How does a binder grip a helical surface where aromatic and aliphatic side chains lie among lysines and acids? It has to cover the greasy parts while leaving the charged groups access to water or a polar partner. The target here is a DUF2624 domain-containing protein from the Terrabacteria group, and the binder is a 126-residue nanobody, numbered sequentially rather than by an antibody scheme.

Target sequence: MFQLIKNYVSKMKIEDVRKFALKNGIELSDSELDFVYRFVKKNYEALYANPNIDLSKYKNHFSEENYQKIMKLVTEYKAKYLGM

Starting nanobody: QVQLVESGGGLVQAGGSLRLSCAVSGRTSSLSSYGWFRQAPGKEREFVAGIDDIVGKTYVADSAKGRFTISRDNAKNSVYLQMDSLKPEDTALYYCAAARFPIFFGGLRPSVVDYWGQGTQVTVSS

Predicted starting complex, target first:
């Protein structure tokens, strides 16, 4: 299970993040995209280990609109996949 | 709404081949991944193979590695499962699956699937 996620993230390119965001109605600026890409690459292990990690401290990296859309997506993911 | 319609199931002798198809229709723009699950009588629904439109990864369950191949035709909105060297143990109802999120992130469990087909029966005789 974790090895599948690790392999997936290792193959992930920055434009894959843009594509996924667009499929969910989120148009990231170039700086927002770079932040999300680097954040996922660096932190996916920590996020896997603790899905309740407080992400609000990263709010200032985004426009208010995009932050709200991202947090809605995170909430939907947790409800669907983690039963939360 | 998204609809998934499977075809290509049937009765086949051990060692034979089948190709399952899944036509995907409706509001498909938000879908990120597709897969095949199966359920044998008295058993839980289990992952067989998956394909991701975001990164382009494919995964095949250990029980099917080297025998089954998943592929995607975006132009036809279709997903395929080529099943070779079939065994009686492969007998099951096969379900096409689609998800908003990569199936791999949810532990390859049925609960990660947003849309299911109705299933197509595959029966492998000895």
């Amino acid at each position: 299970m974790f090895q599948l996620i690790k392999n997936y993230v290792s193959k992930m390119k920055i434009e894959d993040v843009r594509k996924f965001a667009l499929k969910n109605g989120i148009e990231l600026s170039d700086s927002e995209l770079d932040f999300v890409y680097r954040f996922v690459k660096k932190n996916y292990e920590a996020l896997y280990a603790n899905p309740n990690i407080d992400l609000s401290k990263y709010k200032n990296h985004f426009s208010e609109e995009n932050y709200q859309k991202i947090m809605k997506l995170v909430t939907e993911y947790k409800a669907k996949y983690l039963g939360m | 709404q998204v609809q998934l319609v499977e075809s290509g199931g049937g009765l086949v002798q051990a060692g034979g081949s089948l190709r399952l198809s899944c036509a995907v229709s409706g509001r498909t723009s938000s879908l990120s991944s597709y897969g095949w699950f199966r359920q044998a009588p008295g058993k839980e629904r289990e992952f067989v193979a998956g394909i991701d439109d975001i990164v382009g990864k494919t995964y095949v369950a250990d029980s099917a590695k080297g025998r089954f191949t998943i592929s995607r035709d975006n132009a036809k909105n279709s997903v395929y499962l080529q099943m070779d060297s079939l065994k009686p143990e492969d007998t099951a109802l096969y379900y096409c699956a689609a998800a908003r999120f990569p199936i791999f992130f949810g532990g390859l469990r049925p609960s990660v699937v947003d849309y299911w087909g109705q299933g197509t029966q595959v029966t492998v005789s000895s």

All structures and outcomes below are computed, and none is measured in a laboratory. Each variant makes one swap in the parent sequence, meaning the best design so far.

What does V112I do in CDR3, where the binder's Val112 rests on the target's Tyr81 and makes a backbone hydrogen bond to it? The variant scores level with the parent sequence, so valine stays. Isoleucine keeps the packing without the hydrogen bond, suggesting that a similar branched side chain serves equally well.

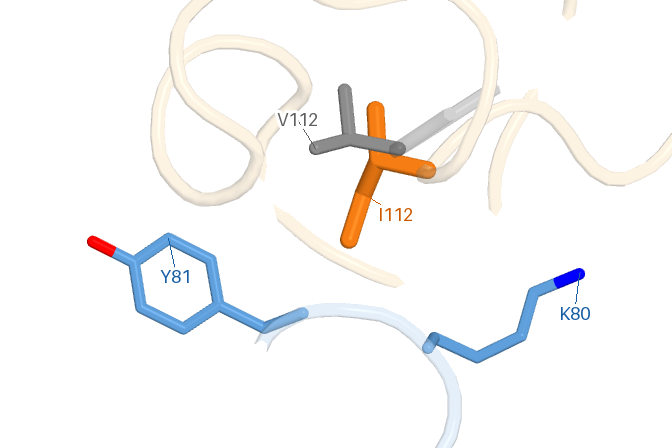
V112I beside the target's Lys80 and Tyr81, with the old side chain gray, the new one orange and target residues blue. The close-ups each come from a single predicted structure, whose polar contacts are dashed; the description keeps to bonds found in a majority of the models.

How does Y59F fare in CDR2, where Tyr59 lies against the target's Leu4? The predicted effect is negative, and the swap is dropped. Phenylalanine still meets Leu4, but the binder's Ile54 loses its backbone hydrogen bond to the target's Lys19, and Val55 leaves the target's Lys11 and Met12. The hydroxyl may help position CDR2.

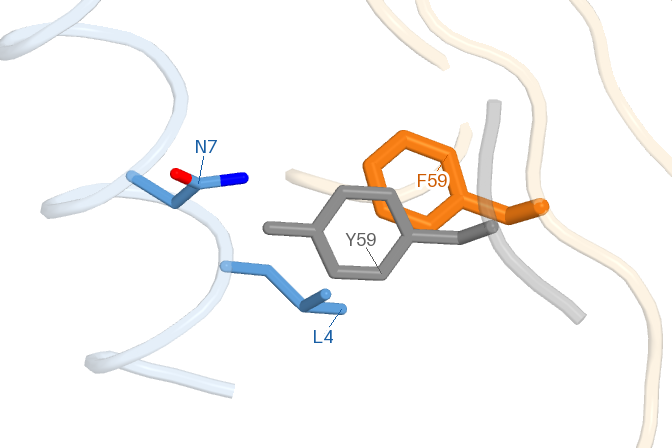
Y59F with the target's Leu4 and Asn7.

What follows from P102R, given that Pro102 in CDR3 sits against the target's Tyr8? The variant scores far below the parent sequence and is discarded. No reliable binding arrangement emerges, so its contacts are unknown. A long, charged side chain probably fits poorly here, and proline's restraint on the loop is also gone.

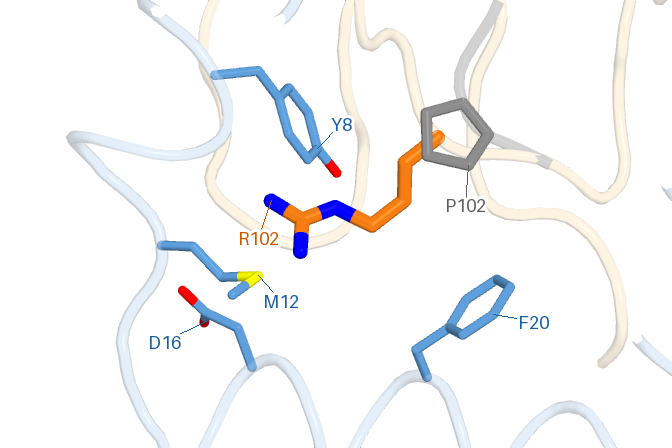
P102R overlaid on the earlier design's pose, with the target's Tyr8, Met12, Asp16 and Phe20.

Ile54 in CDR2 touches the target's Asp16, Lys19, Phe20 and Lys23, and its backbone bonds to Lys19; what does I54H do? It is predicted to destabilize the complex severely, so isoleucine stays. The variant's placement is too uncertain to interpret. A flat, polar ring is plausibly a poor substitute for hydrocarbon between Phe20 and the lysine stems.

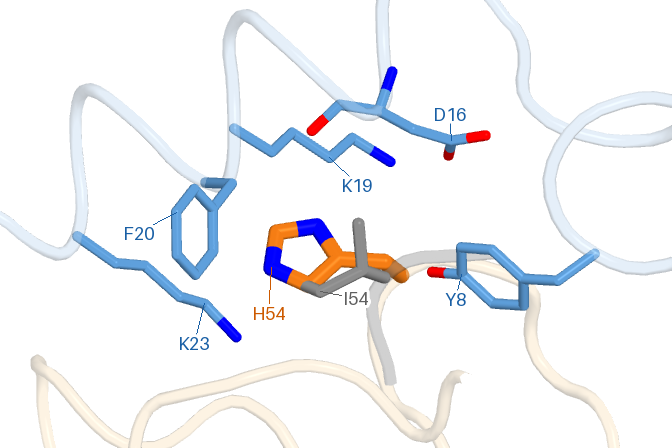
I54H among the target's Tyr8, Asp16, Lys19, Phe20 and Lys23.

What about S29W in CDR1, where Ser29 makes a backbone hydrogen bond to the target's Lys23? The predicted effect is neutral, and serine is retained. Tryptophan makes the same bond and adds no packing, as might be expected when the main chain supplies the contact.

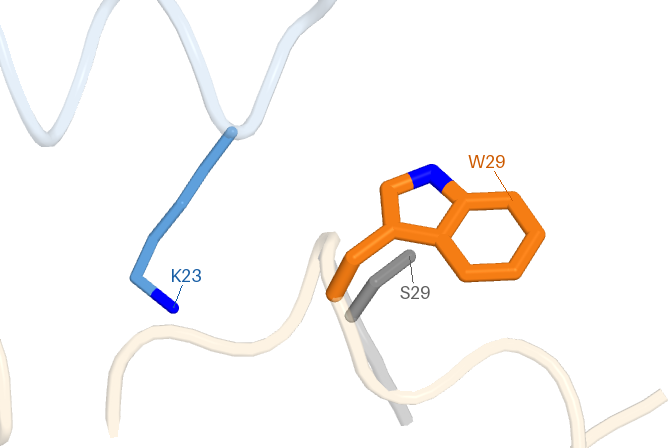
S29W near the target's Lys23.

Gly106 in CDR3 only grazes the target's Met1 and Tyr81, so how does G106T compare? It performs about the same in silico and is not adopted. Threonine does settle against Tyr81, but the added contact apparently offers little net benefit.

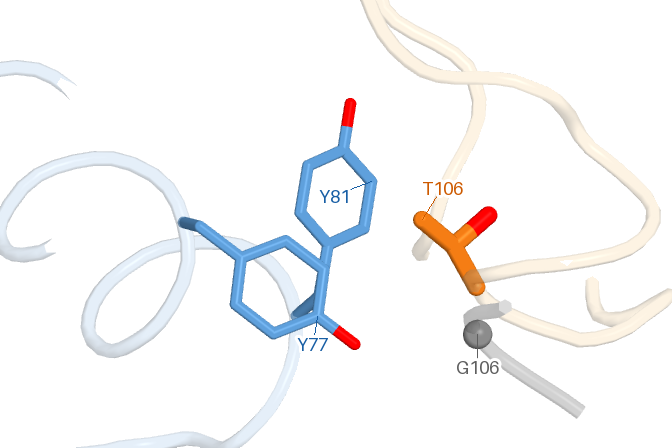
G106T with the target's Tyr77 and Tyr81.

What happens with F104V, at a CDR3 position where phenylalanine leans on the target's Tyr8? The variant outperforms the parent sequence in silico and replaces it. Valine touches both Ile5 and Tyr8. The binder's Phe101 gains contact with the target's Glu76, Pro102 shifts from Tyr8 to Phe20, and Phe105 trades Tyr8 for Met1, while Tyr59 leaves Leu4. A smaller side chain may let the loop settle more comfortably.

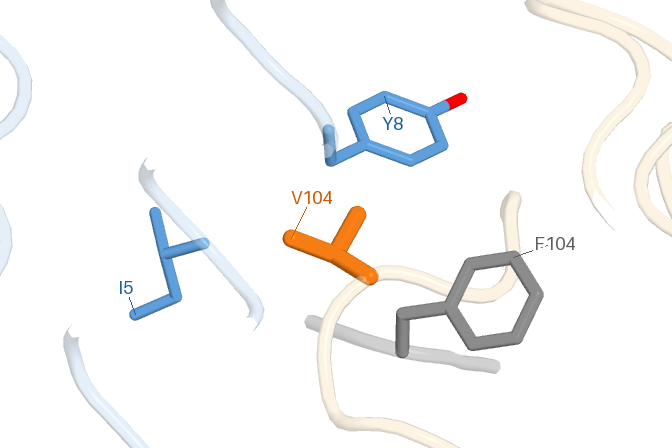
F104V beside the target's Ile5 and Tyr8.

Lys57 in CDR2 also lies against the target's Tyr8; what is the effect of K57L? The swap is predicted to stabilize the complex and is carried forward. Leucine contacts Tyr8 and Lys11, probably offering a better nonpolar surface while removing a positive charge near that lysine. CDR3 adjusts too: Pro102 returns to Tyr8 and Val104 reaches Leu4, though Phe105 loses the target's Met1 and Tyr48.

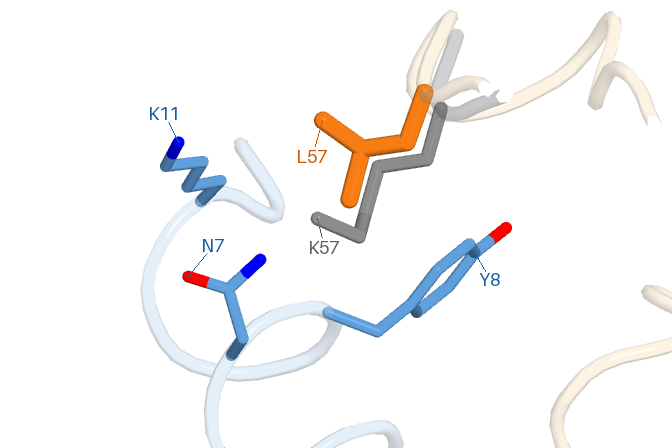
K57L with the target's Asn7, Tyr8 and Lys11.

How does L108F turn out, now that Leu108 in CDR3 only brushes the target's Leu4? It is superior by the score and joins the parent sequence. Phenylalanine packs against Leu4, although the binder's Leu57 slips away from the target's Lys11. The larger ring likely spans a gap that leucine leaves open.

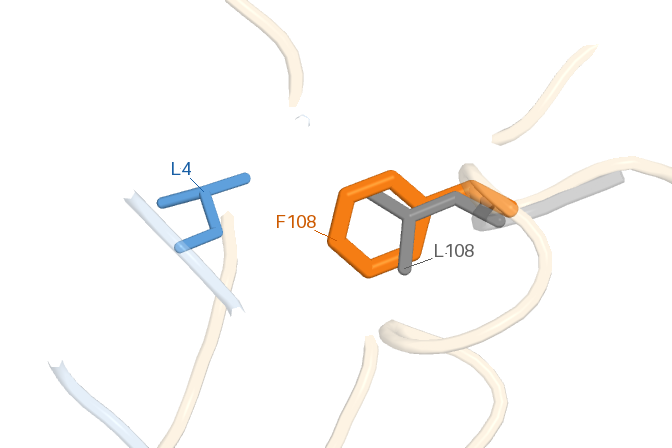
L108F next to the target's Leu4.

What does S30N do in CDR1, where Ser30 has only marginal contact with the target's Lys23? The variant scores on a par with the parent sequence, which stays unchanged. Asparagine merely skims Lys23 and Asn24, apparently too peripheral to matter.

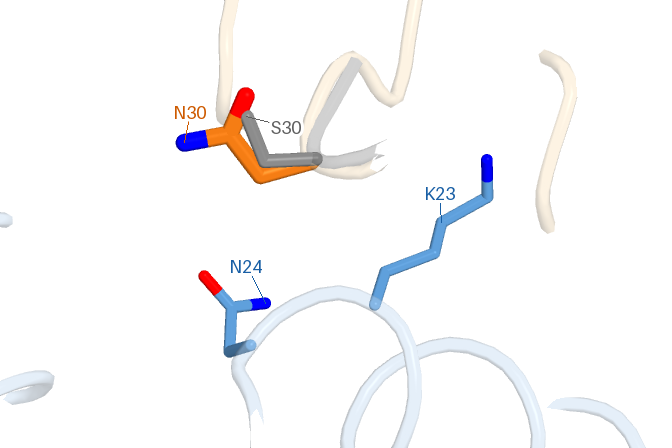
S30N near the target's Lys23 and Asn24.

Val55 in CDR2 nestles among the target's Tyr8, Lys11, Met12 and Asp16; how does V55Y fare? The predicted effect is strongly negative, and valine stays. Tyrosine keeps those neighbors except Lys11, which the binder's Leu57 picks up. Asp53 gains a salt bridge to the target's Lys23, but Ser29 and Ile54 lose their hold on that lysine, and Phe101 leaves the target's Glu76. The ring probably crowds a small hollow and displaces the surrounding loops.

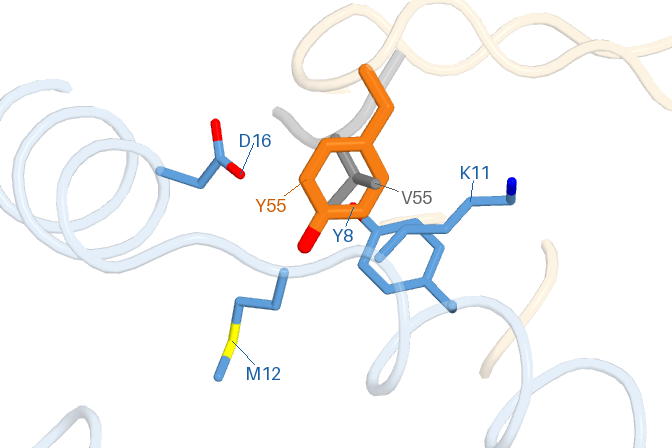
V55Y among the target's Tyr8, Lys11, Met12 and Asp16.

What about S30D, which puts an acid where Ser30 grazes the target's Lys23? No appreciable change is predicted, so serine remains. Aspartate hardly reaches Lys23 or Asn24 and forms no salt bridge, while the binder's Ser29 loses its backbone bond to Lys23. As with asparagine, the side chain seems too far out to contribute.

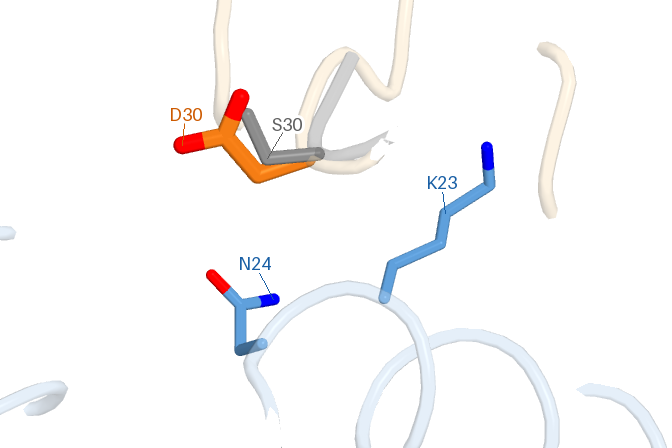
S30D near the target's Lys23 and Asn24.

How does L57F compare, with Leu57 resting on the target's Tyr8? The variant is inferior by the score, and leucine is kept. Phenylalanine touches Asn7, Tyr8 and Lys11, so lost contact is not the explanation. Together with the lysine result, this suggests a preference for an uncharged, moderately sized aliphatic group.

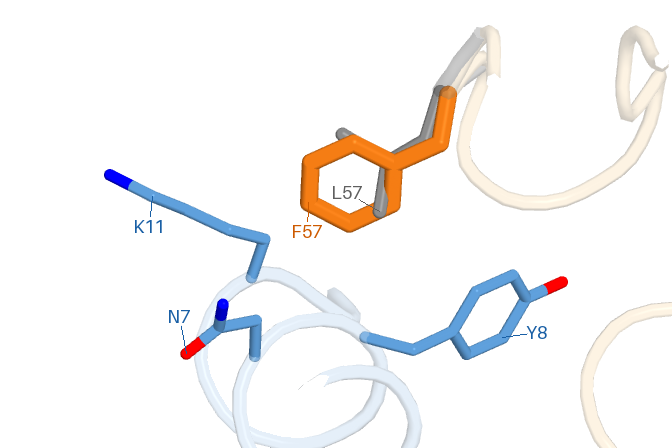
L57F with the target's Asn7, Tyr8 and Lys11.

Phe105 in CDR3 lies among the target's Ile5, Tyr8, Tyr77 and Tyr81; what follows from F105I? The variant underperforms by a wide margin in silico and is set aside. Isoleucine still meets the tyrosines but no longer reaches Ile5. This aromatic pocket probably needs the length and flat face of a ring to fill it.

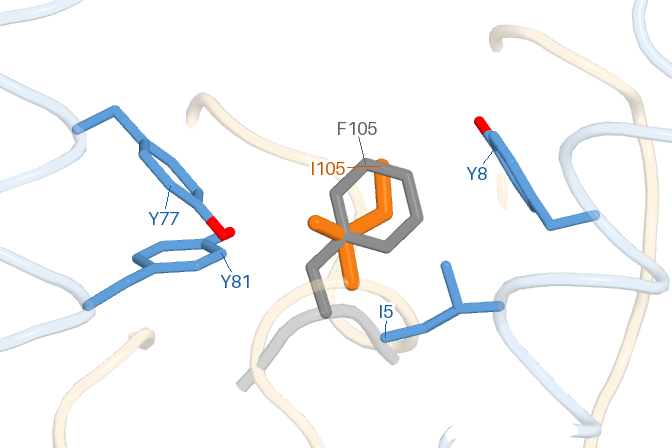
F105I among the target's Ile5, Tyr8, Tyr77 and Tyr81.

What does V112D do where Val112 packs against the target's Tyr81? It is predicted to destabilize the complex greatly and is not kept. Aspartate holds that contact and adds a backbone hydrogen bond, and the binder's Tyr59 and Pro102 gain packing. However, Phe101 loses the target's Glu76 and its bond to Tyr81, and Ile54 loses its bond to Lys19. Partly burying a charge where valine and isoleucine both fit is probably costly.

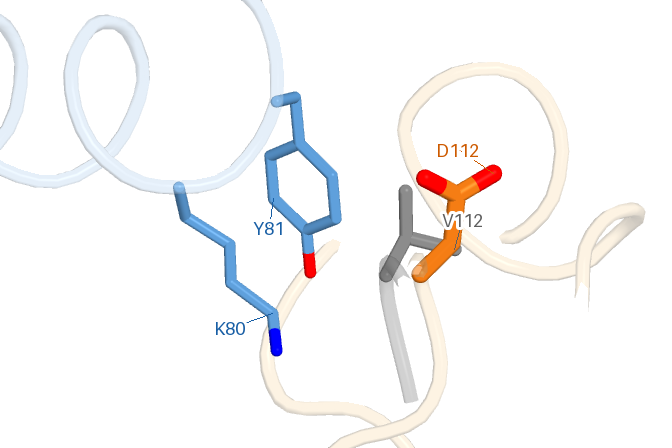
V112D beside the target's Lys80 and Tyr81.

Val104 now touches the target's Leu4 and Tyr8; how does V104F, restoring the starting residue, turn out? It scores far below the parent sequence, so valine stays. Phenylalanine touches the same residues, some packing is gained elsewhere, and Ser29 loses its bond to the target's Lys23. These contacts do not explain the drop, but both directions of the swap favor the smaller residue, hinting at crowding.

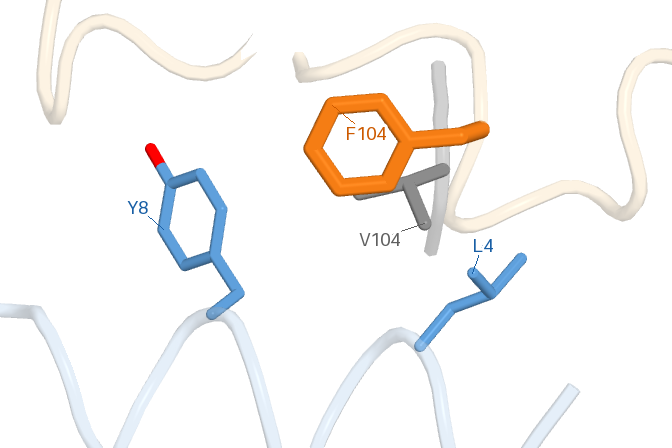
V104F beside the target's Leu4 and Tyr8.

What is the effect of V112Y, which places a ring where Val112 meets the target's Tyr81? The variant underperforms in silico, and valine is retained. Tyrosine packs against Tyr81 and makes a backbone bond to it, but the binder's Phe101 and Pro102 lose their own bonds to Tyr81, and Phe101 leaves the target's Glu76. Across the swaps here, a compact nonpolar side chain seems to suit the loop best.

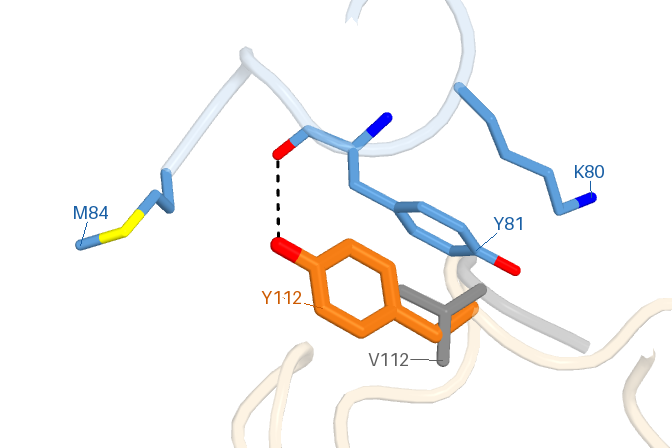
V112Y with the target's Lys80, Tyr81 and Met84.

The best design overall carries K57L/F104V/L108F. It scores far above the starting nanobody, and its interface is predicted with confidence.

Final nanobody: QVQLVESGGGLVQAGGSLRLSCAVSGRTSSLSSYGWFRQAPGKEREFVAGIDDIVGLTYVADSAKGRFTISRDNAKNSVYLQMDSLKPEDTALYYCAAARFPIVFGGFRPSVVDYWGQGTQVTVSS

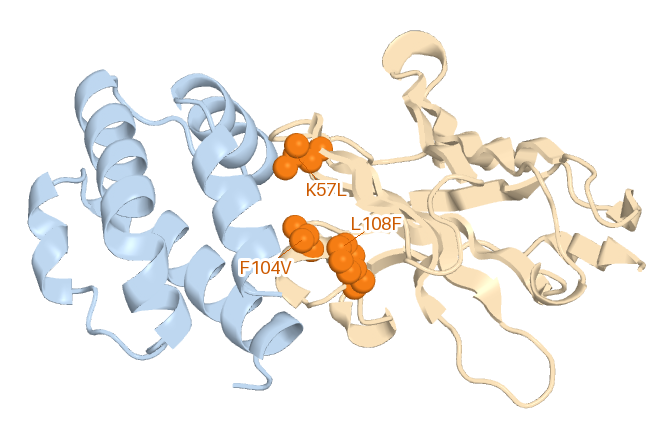
The whole final complex, with the target pale blue, the binder pale orange and side chains that differ from the start shown as orange spheres.

The predictions favor a binder that covers the target's Leu4, Ile5, Tyr8, Phe20, Tyr77 and Tyr81 with nonpolar side chains of closely matched size. In the binder, they favor phenylalanine at 105 in the tyrosine pocket and at 108 against Leu4, compact aliphatic residues at 54, 55, 57, 104 and 112, proline at 102 and tyrosine at 59. The binder's Phe101 also spans much of the patch, and Arg100 and Asp114 form salt bridges to the target's Glu76 and Lys80, though no swap tests these. The swaps tried at 29, 30 and 106 make little predicted difference. The changes to avoid are rings at 54, 55, 57, 104 or 112, charges at 57, 102 or 112, and loss of the ring at 105 or the hydroxyl at 59.